Scientist: The target is the ElaA protein from Halolactibacillus.

Target sequence: MSWHVKTFQDLSPHKWYEIAKLRSDVFIVEQTSAYHEFDDLDQQSLHLYYEDEGKVVSYCRIIPEGYVYSEATISRVIVKKSHRKTGLGKQLLKRAVEVASEADTKSIQIQAEQYLTEFYQGFGFEVISEPYLDCDIYHVDMIRRRKDVSSQTI

Starting minibinder sequence: RVEILEIIEFDDPNGELDPLDAMPEARRSVRRLRRRYRELGDDDIENIQPVLRRDEGRIILIIERIRRR

In silico complex, binder last:
Amino acid sequence: MSWHVKTFQDLSPHKWYEIAKLRSDVFIVEQTSAYHEFDDLDQQSLHLYYEDEGKVVSYCRIIPEGYVYSEATISRVIVKKSHRKTGLGKQLLKRAVEVASEADTKSIQIQAEQYLTEFYQGFGFEVISEPYLDCDIYHVDMIRRRKDVSSQTI
Amino acid sequence: RVEILEIIEFDDPNGELDPLDAMPEARRSVRRLRRRYRELGDDDIENIQPVLRRDEGRIILIIERIRRR
Repeated sequence: MSWHVKTFQDLSPHKWYEIAKLRSDVFIVEQTSAYHEFDDLDQQSLHLYYEDEGKVVSYCRIIPEGYVYSEATISRVIVKKSHRKTGLGKQLLKRAVEVASEADTKSIQIQAEQYLTEFYQGFGFEVISEPYLDCDIYHVDMIRRRKDVSSQTI
Repeated sequence: RVEILEIIEFDDPNGELDPLDAMPEARRSVRRLRRRYRELGDDDIENIQPVLRRDEGRIILIIERIRRR
């Protein structure tokens, strides 16, 4: 039905509970991983999600500049199992980049699983690190630069 | 050398499957295979990694190990 962007403070308790449940269902239960899913960054983040019949079926969080990186970042990217194979993941990333980049005035840095590099390159991200192991899978850092980074007035 | 450990195919006849849709299975399979090899006494497990390929009408998730020797 529709896309929503909310601050943590603008989420109702019911909506936050639904988001937290979805994140736990995917990252802990489905992926059979025991770790601390909640890291105290949600309170400072924008929460981007898509609703179908009043239920969250796609989600990510956007962490502002200065918390994890100098740049904004996107994490906790989810497509609910029932809605996979519908192109919703691509739509989620397109929307997340639009929100986080604020009309290309802000750069975005992400931690990407290495095998997904080509997918993220399609959104303007470029690799900026060597591969490193995190949670059993090689990752790379990637940046999407703001539009004005090429200005050379000095 | 490349050692193929597992192949998982996702049918995508309409081209609507995103690479992100393979992420949960990739993580689950890598974790399971690393545990299995560790139980067999094989400590060369850091290079057990997912690779994603797109083929006509499908996405192919390959779990492989790159051996240096």

Colleague: All structures and binding effects here are model predictions, not experimental findings.

Scientist: In the binder, helix residue P19 rests against target F119, and strand residue Q49 hydrogen-bonds to the target backbone at D136 and Y138. Does P19K+Q49I disrupt association?

Colleague: Yes, predicted association is severely disrupted, so the starting design stays. K19 forms a salt bridge with target E118, while I49 keeps only a contact with target Y138. Isoleucine's side chain cannot replace those hydrogen bonds, a plausible cost, though either mutation could be responsible.

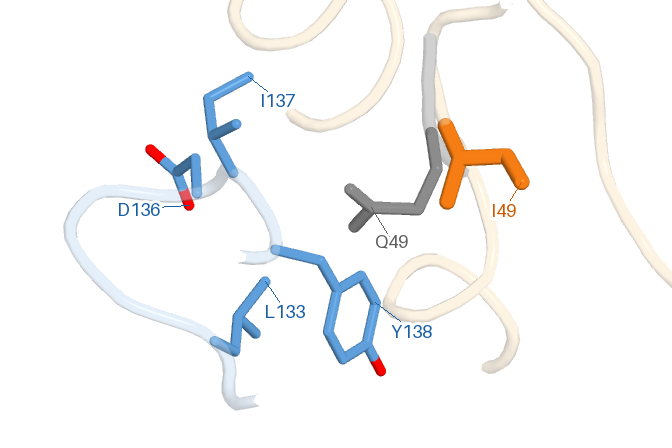
Q49I is shown near target L133, D136, I137 and Y138, with the old side chain gray, the new one orange and target residues blue. Each close-up shows one of several predicted models, with close polar atoms joined by dashes; some don't hold up in repeat predictions, and the text doesn't count them.

Scientist: Binder loop residue L17 touches target K85, and helix residue P24 meets target E30, Q31 and R84. Does L17W+P24L favour binding or disfavour it?

Colleague: Neither, the predictions suggest, and the pair is dropped. W17 only grazes target K85 and K90, while L24 shifts to target V26. Binder F10 picks up K85, perhaps compensating.

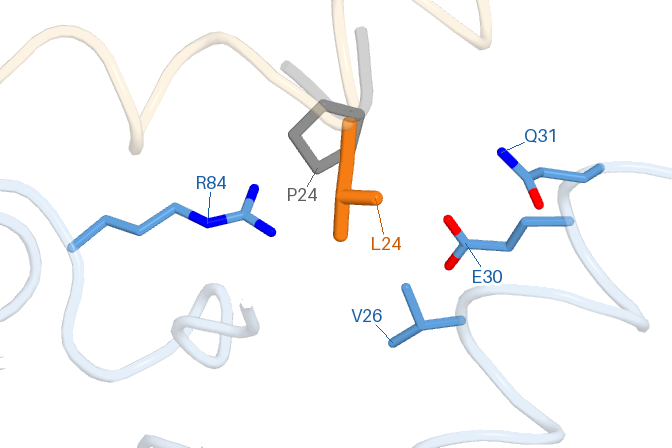
P24L is shown with target V26, E30, Q31 and R84.

Scientist: Binder loop residue D18 hydrogen-bonds to the backbone of target G89 and K90 and salt-bridges K90. Strand residue L52 touches target Y115. What happens to binding in D18N+L52F?

Colleague: It likely drops sharply. N18 trades those bonds for contact with target F119, and F52 hardly reaches Y115. That target loop probably prefers a negative charge, although the larger ring at binder position 52 may also hurt.

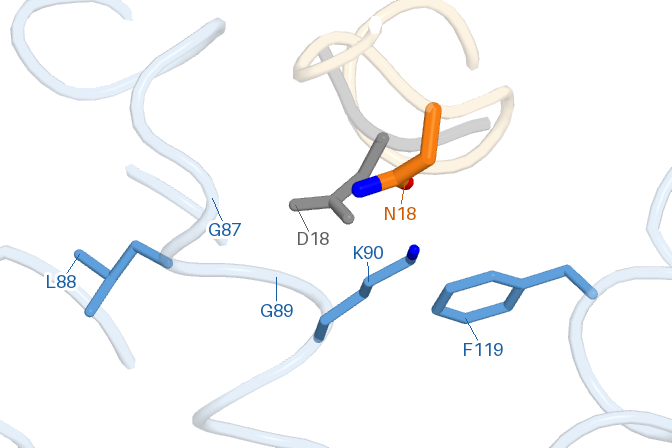
D18N is shown with target G87, G89, K90 and F119.

Scientist: Is L17H, replacing the leucine against target K85, tolerated without loss of affinity?

Colleague: Yes, predicted affinity is about unchanged, so leucine stays. H17 merely brushes target K90, suggesting that leucine's K85 contact contributes little.

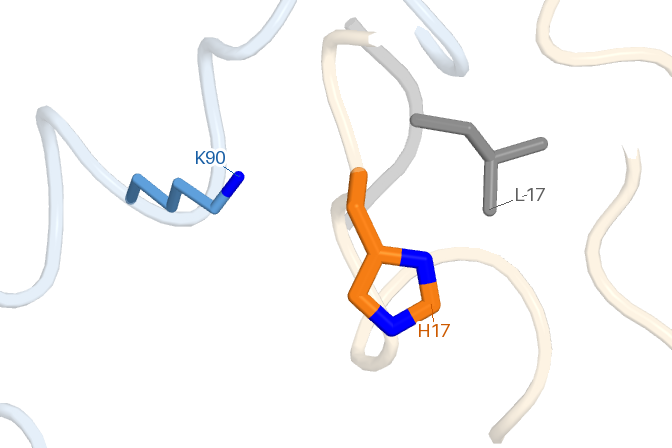
L17H is shown near target K90, with the old binder laid onto the new pose.

Scientist: M23 in the binder helix lies against target E113. Should I prioritize M23Q when choosing binders to make?

Colleague: Yes, predicted binding rises, making this the best design so far. Q23 hydrogen-bonds to E113 and also touches target L116. An amide can donate a hydrogen bond to a carboxylate, which methionine cannot, and that probably explains the gain.

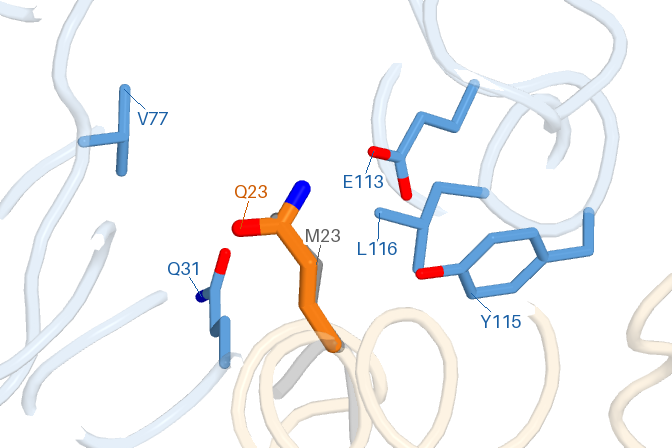
M23Q is shown with target E113, Y115 and L116.

Scientist: Binder L17 touches target K85, and helix residue R34 salt-bridges target D136. True or false: L17F+R34K would outperform the best design so far.

Colleague: True, it is expected to bind better, and both mutations carry forward. F17 lies against K85, while K34 keeps the salt bridge and adds a hydrogen bond to the D136 backbone. Either that bond or the ring's broader surface could help.

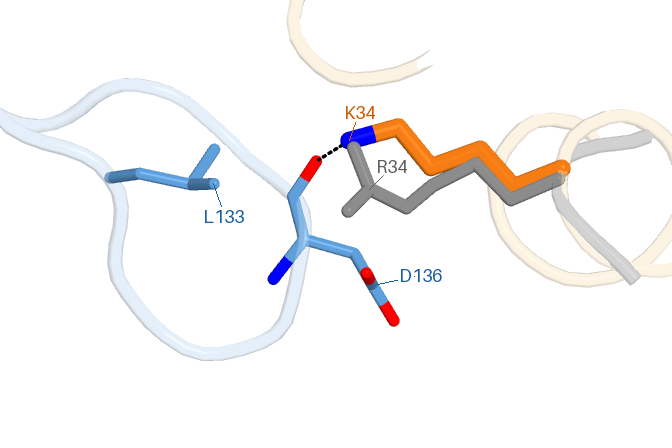
R34K is shown with target L133 and D136.

Scientist: Along the binder helix, Q23 hydrogen-bonds to target E113, R27 salt-bridges E113 and hydrogen-bonds to target Q31, and R31 skims target Q31 through S33. Does Q23R+R27Y+R31V disrupt association?

Colleague: No, modelled association is essentially unaffected, and the mutant is set aside. R23 takes over the salt bridge, Y27 hydrogen-bonds to target E113 and H139, and V31 makes little contact. E113 still has polar partners, which may explain the tie.

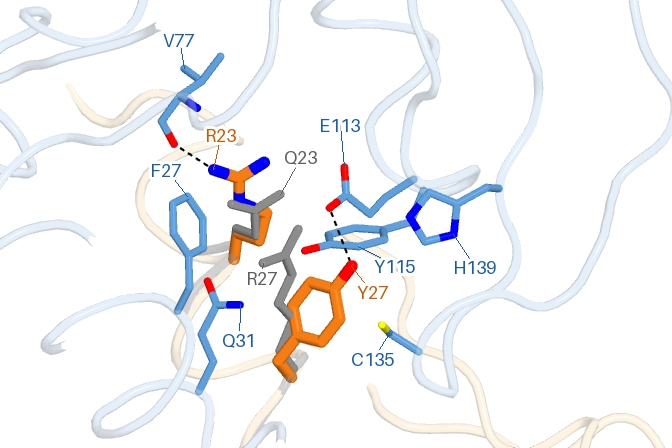
R27Y+Q23R is shown with target Q31, V77, E113 and H139.

Scientist: Binder loop residue E16 touches target T86 and bonds backbone to backbone with target G87. K34 pairs with target D136, and loop residue E46 touches target L133. Does E16L+K34L+E46R favour binding or disfavour it?

Colleague: Neither, by prediction, so none is kept. L16 preserves both contacts, as a backbone bond needs no particular side chain. L34 touches D136 without bonding, and R46 scarcely reaches L133. The charge at binder position 34 thus seems dispensable.

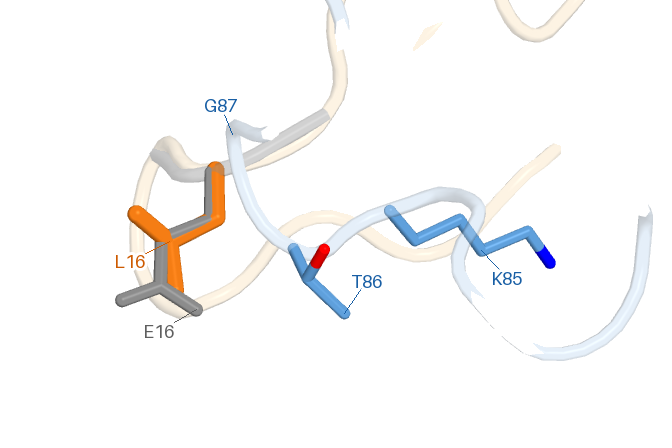
E16L is shown with target K85, T86 and G87.

Scientist: What happens to binding in R27Y+R31V, which replaces the arginine bonded to target Q31 and E113 and the one skimming target Q31 through S33?

Colleague: It is predicted to stay put, so both arginines remain. Y27 again bonds to target E113 and H139, while binder Q23 switches from E113 to target Q31. Apparently a neutral donor can serve E113 without a salt bridge.

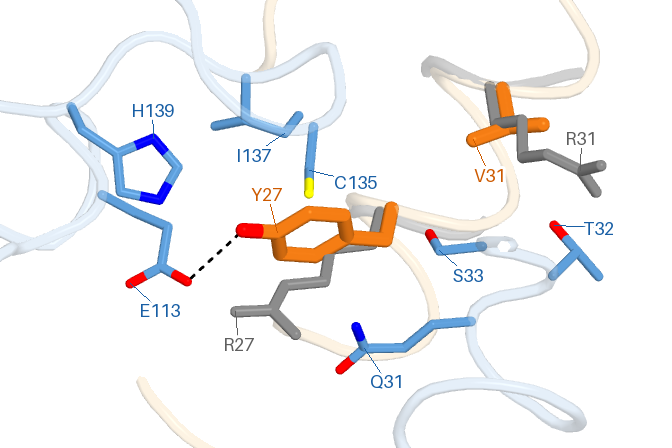
R27Y+R31V is shown with target Q31, S33, E113, I137 and H139.

Scientist: Binder E16 meets target T86 and G87, and F17 rests on target K85. Is E16L+F17L tolerated without loss of affinity?

Colleague: No, predicted affinity falls. Both leucines keep the same partners, so the contacts don't explain it. Since E16L is tolerated in another combination, losing phenylalanine is the likelier cause, though it is not isolated here.

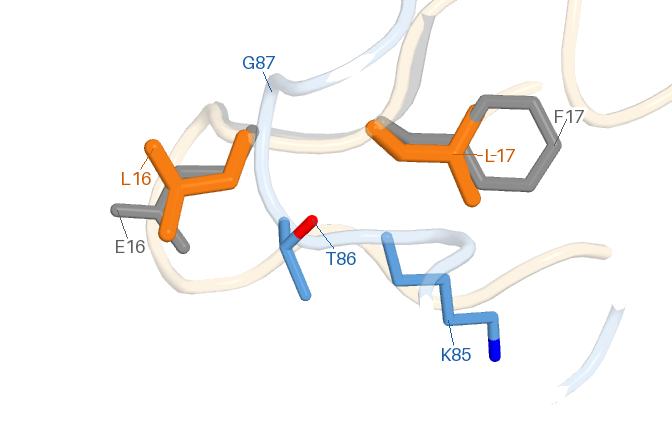
E16L+F17L is shown with target K85, T86 and G87.

Scientist: Binder R31 only skims target Q31, T32 and S33. Should I prioritize R31V alone?

Colleague: There is no particular reason to, as computed binding is about unchanged. Arginine stays. V31 grazes the same residues and target D136, suggesting that this position contributes little in this design.

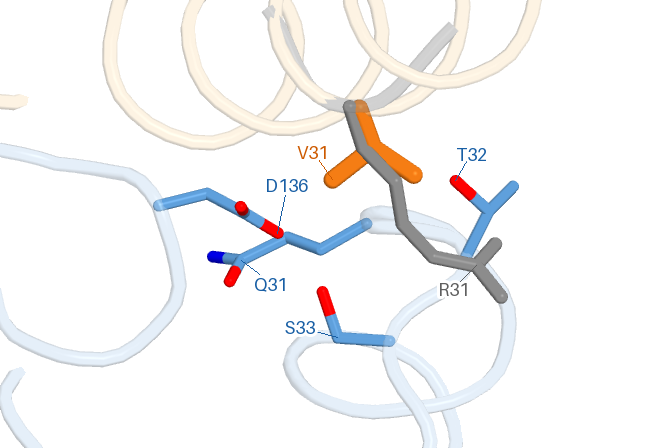
R31V is shown with target Q31, T32, S33 and D136.

Scientist: F10, on the binder's first strand, hardly reaches target K85, while P19 touches target F119 and L52 touches target Y115. True or false: F10Y+P19Y+L52I would outperform the best design so far.

Colleague: True, predicted binding improves, and all three carry forward. Y10 settles against K85, Y19 meets target E118, and I52 stays on Y115. The tyrosines may add useful packing, but no single mutation can take the credit.

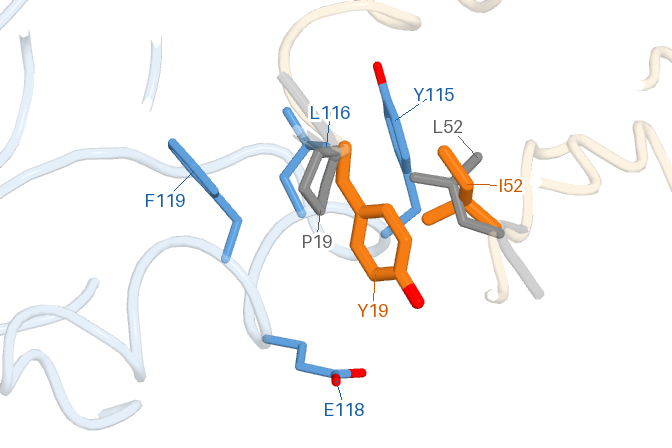
P19Y+L52I is shown with target Y115, L116, E118 and F119.

Scientist: Binder helix residue D21 touches target R84 and hydrogen-bonds to the target backbone at K85. R31 now touches target S33 and salt-bridges target D136. Does D21Y+R31L disrupt association?

Colleague: Yes, modelled association is badly disrupted. Y21 still touches R84 and L31 touches D136, but both polar bonds disappear. Given the earlier tolerance of R31V, losing the small aspartate seems the likelier cause, though R31 may matter more now.

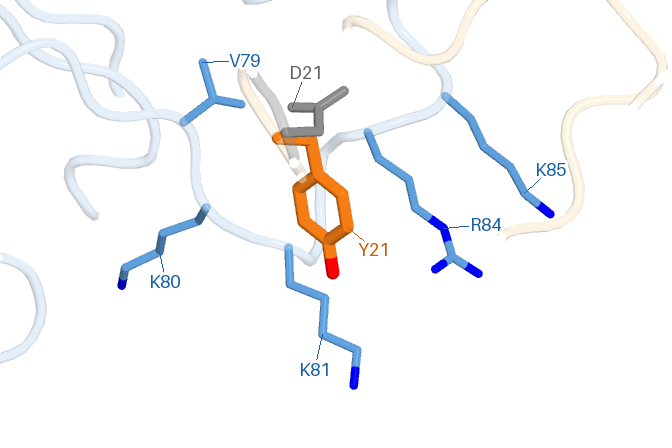
D21Y is shown with target V79, R84 and K85.

Scientist: A26 in the binder helix sits against target Y115. Does A26W favour binding or disfavour it?

Colleague: It strongly disfavours predicted binding. W26 still touches Y115, but the binder loop rearranges: E16 and F17 leave target K85, T86 and G87 and bond to target K90. The bulky ring probably cannot fit without displacing the binder.

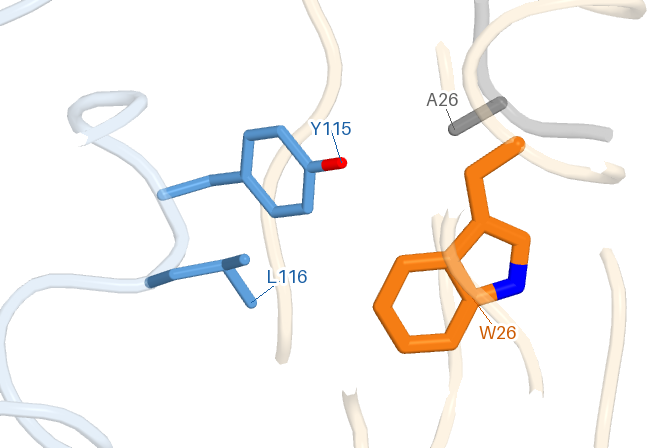
A26W is shown with target Y115 and L116.

Scientist: Binder Y19 touches target E118, and Q23 hydrogen-bonds to target E113. What happens to binding in Y19W+Q23L?

Colleague: It is expected to fall steeply. W19 spreads across target L116, E118 and F119, while L23 touches E113 without bonding. Binder D18 and R31 also lose their salt bridges. The extra hydrophobic contact apparently cannot repay those polar losses.

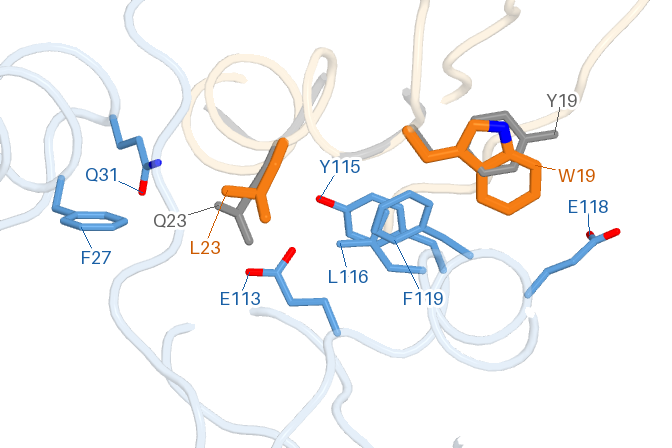
Q23L+Y19W is shown with target E113, L116, E118 and F119.

Scientist: Is F17E, replacing the ring against target K85, tolerated without loss of affinity?

Colleague: No, much predicted affinity is lost. E17 only brushes target K90 and F119. Binder E16 loses its bond to target G87, and D18 its salt bridge to K90. Histidine and tryptophan also slip off K85 yet tie with leucine, so the added charge may be the problem, unsettling a loop already acidic on either side.

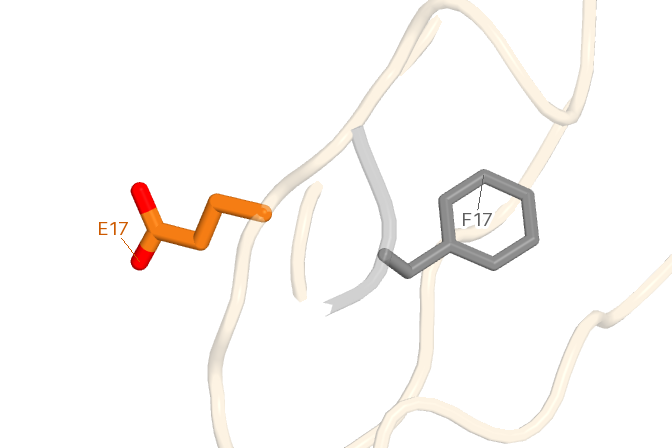
F17E is shown with the old binder laid onto the new pose and no target residue close enough to draw.

Scientist: Binder D21 bonds to the target's K85 backbone, and R27 bonds to target Q31 and E113. Should I prioritize D21L+R27Q?

Colleague: No, deprioritize it, as computed binding falls sharply. L21 touches target V79 and R84 but lacks the backbone bond. Q27 hydrogen-bonds to E113, losing the salt bridge and the Q31 bond. Since neutral Y27 is tolerated, suspicion again falls on losing D21, without proof.

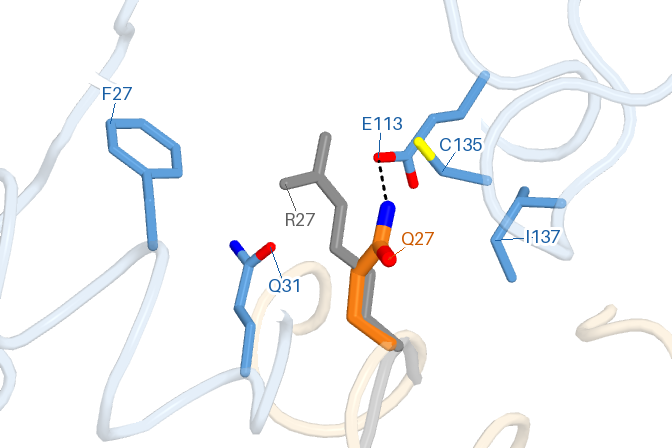
R27Q is shown with target Q31, E113 and I137.

Scientist: Binder helix residue L20 nestles against target V77 and F119, E46 touches target L133, and I52 touches target Y115. True or false: L20I+E46Q+I52Y would outperform the best design so far.

Colleague: False, it is predicted to bind far worse. All three keep their partners, so the contacts offer little explanation, though binder D18 loses touch with target G87. Isoleucine's branching or tyrosine's bulk may fit poorly.

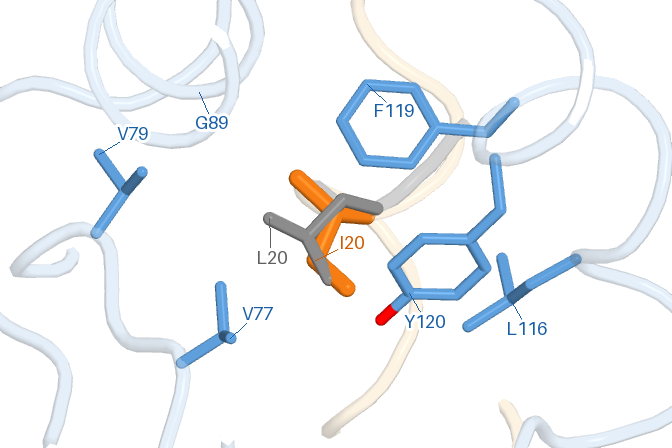
L20I is shown with target V77, G89 and F119.

Scientist: Which design is best overall?

Colleague: The one carrying F10Y+L17F+P19Y+M23Q+R34K+L52I. It is predicted to bind far better than the start, with a confidently modelled interface.

Final sequence: RVEILEIIEYDDPNGEFDYLDAQPEARRSVRRLKRRYRELGDDDIENIQPVIRRDEGRIILIIERIRRR

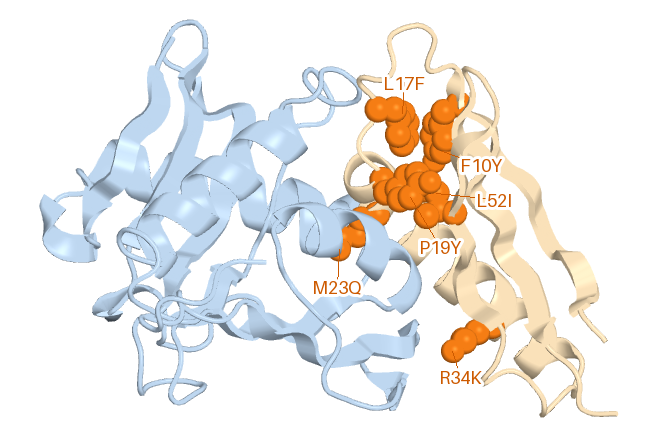
The final complex is shown with the target pale blue, the binder pale orange and side chains that differ from the start as orange spheres.

Scientist: What does this target want from a binder?

Colleague: The predictions favour aspartates at binder positions 18 and 21, bonding to the backbone of the target's K85 to K90 stretch, and glutamine at 49 for the target backbone at D136 and Y138. Those preferences are inferred from combined mutations. Target E113 appears to want hydrogen-bond donors at binder positions 23 and 27, with glutamine at 23 the one isolated gain.

For packing, they favour binder F17 and Y10 against target K85, Y19 against target E118, L20 against target V77 and F119, and a small A26 and aliphatic I52 against target Y115. Binder positions 16, 24, 31, 34 and 46 each accept a change in at least one mutant.

They argue against bulk at binder position 26 and an acid at 17, and less directly against aromatic rings at 52 or hydrophobic replacements for the hydrogen-bonding side chains at 21, 23 and 49.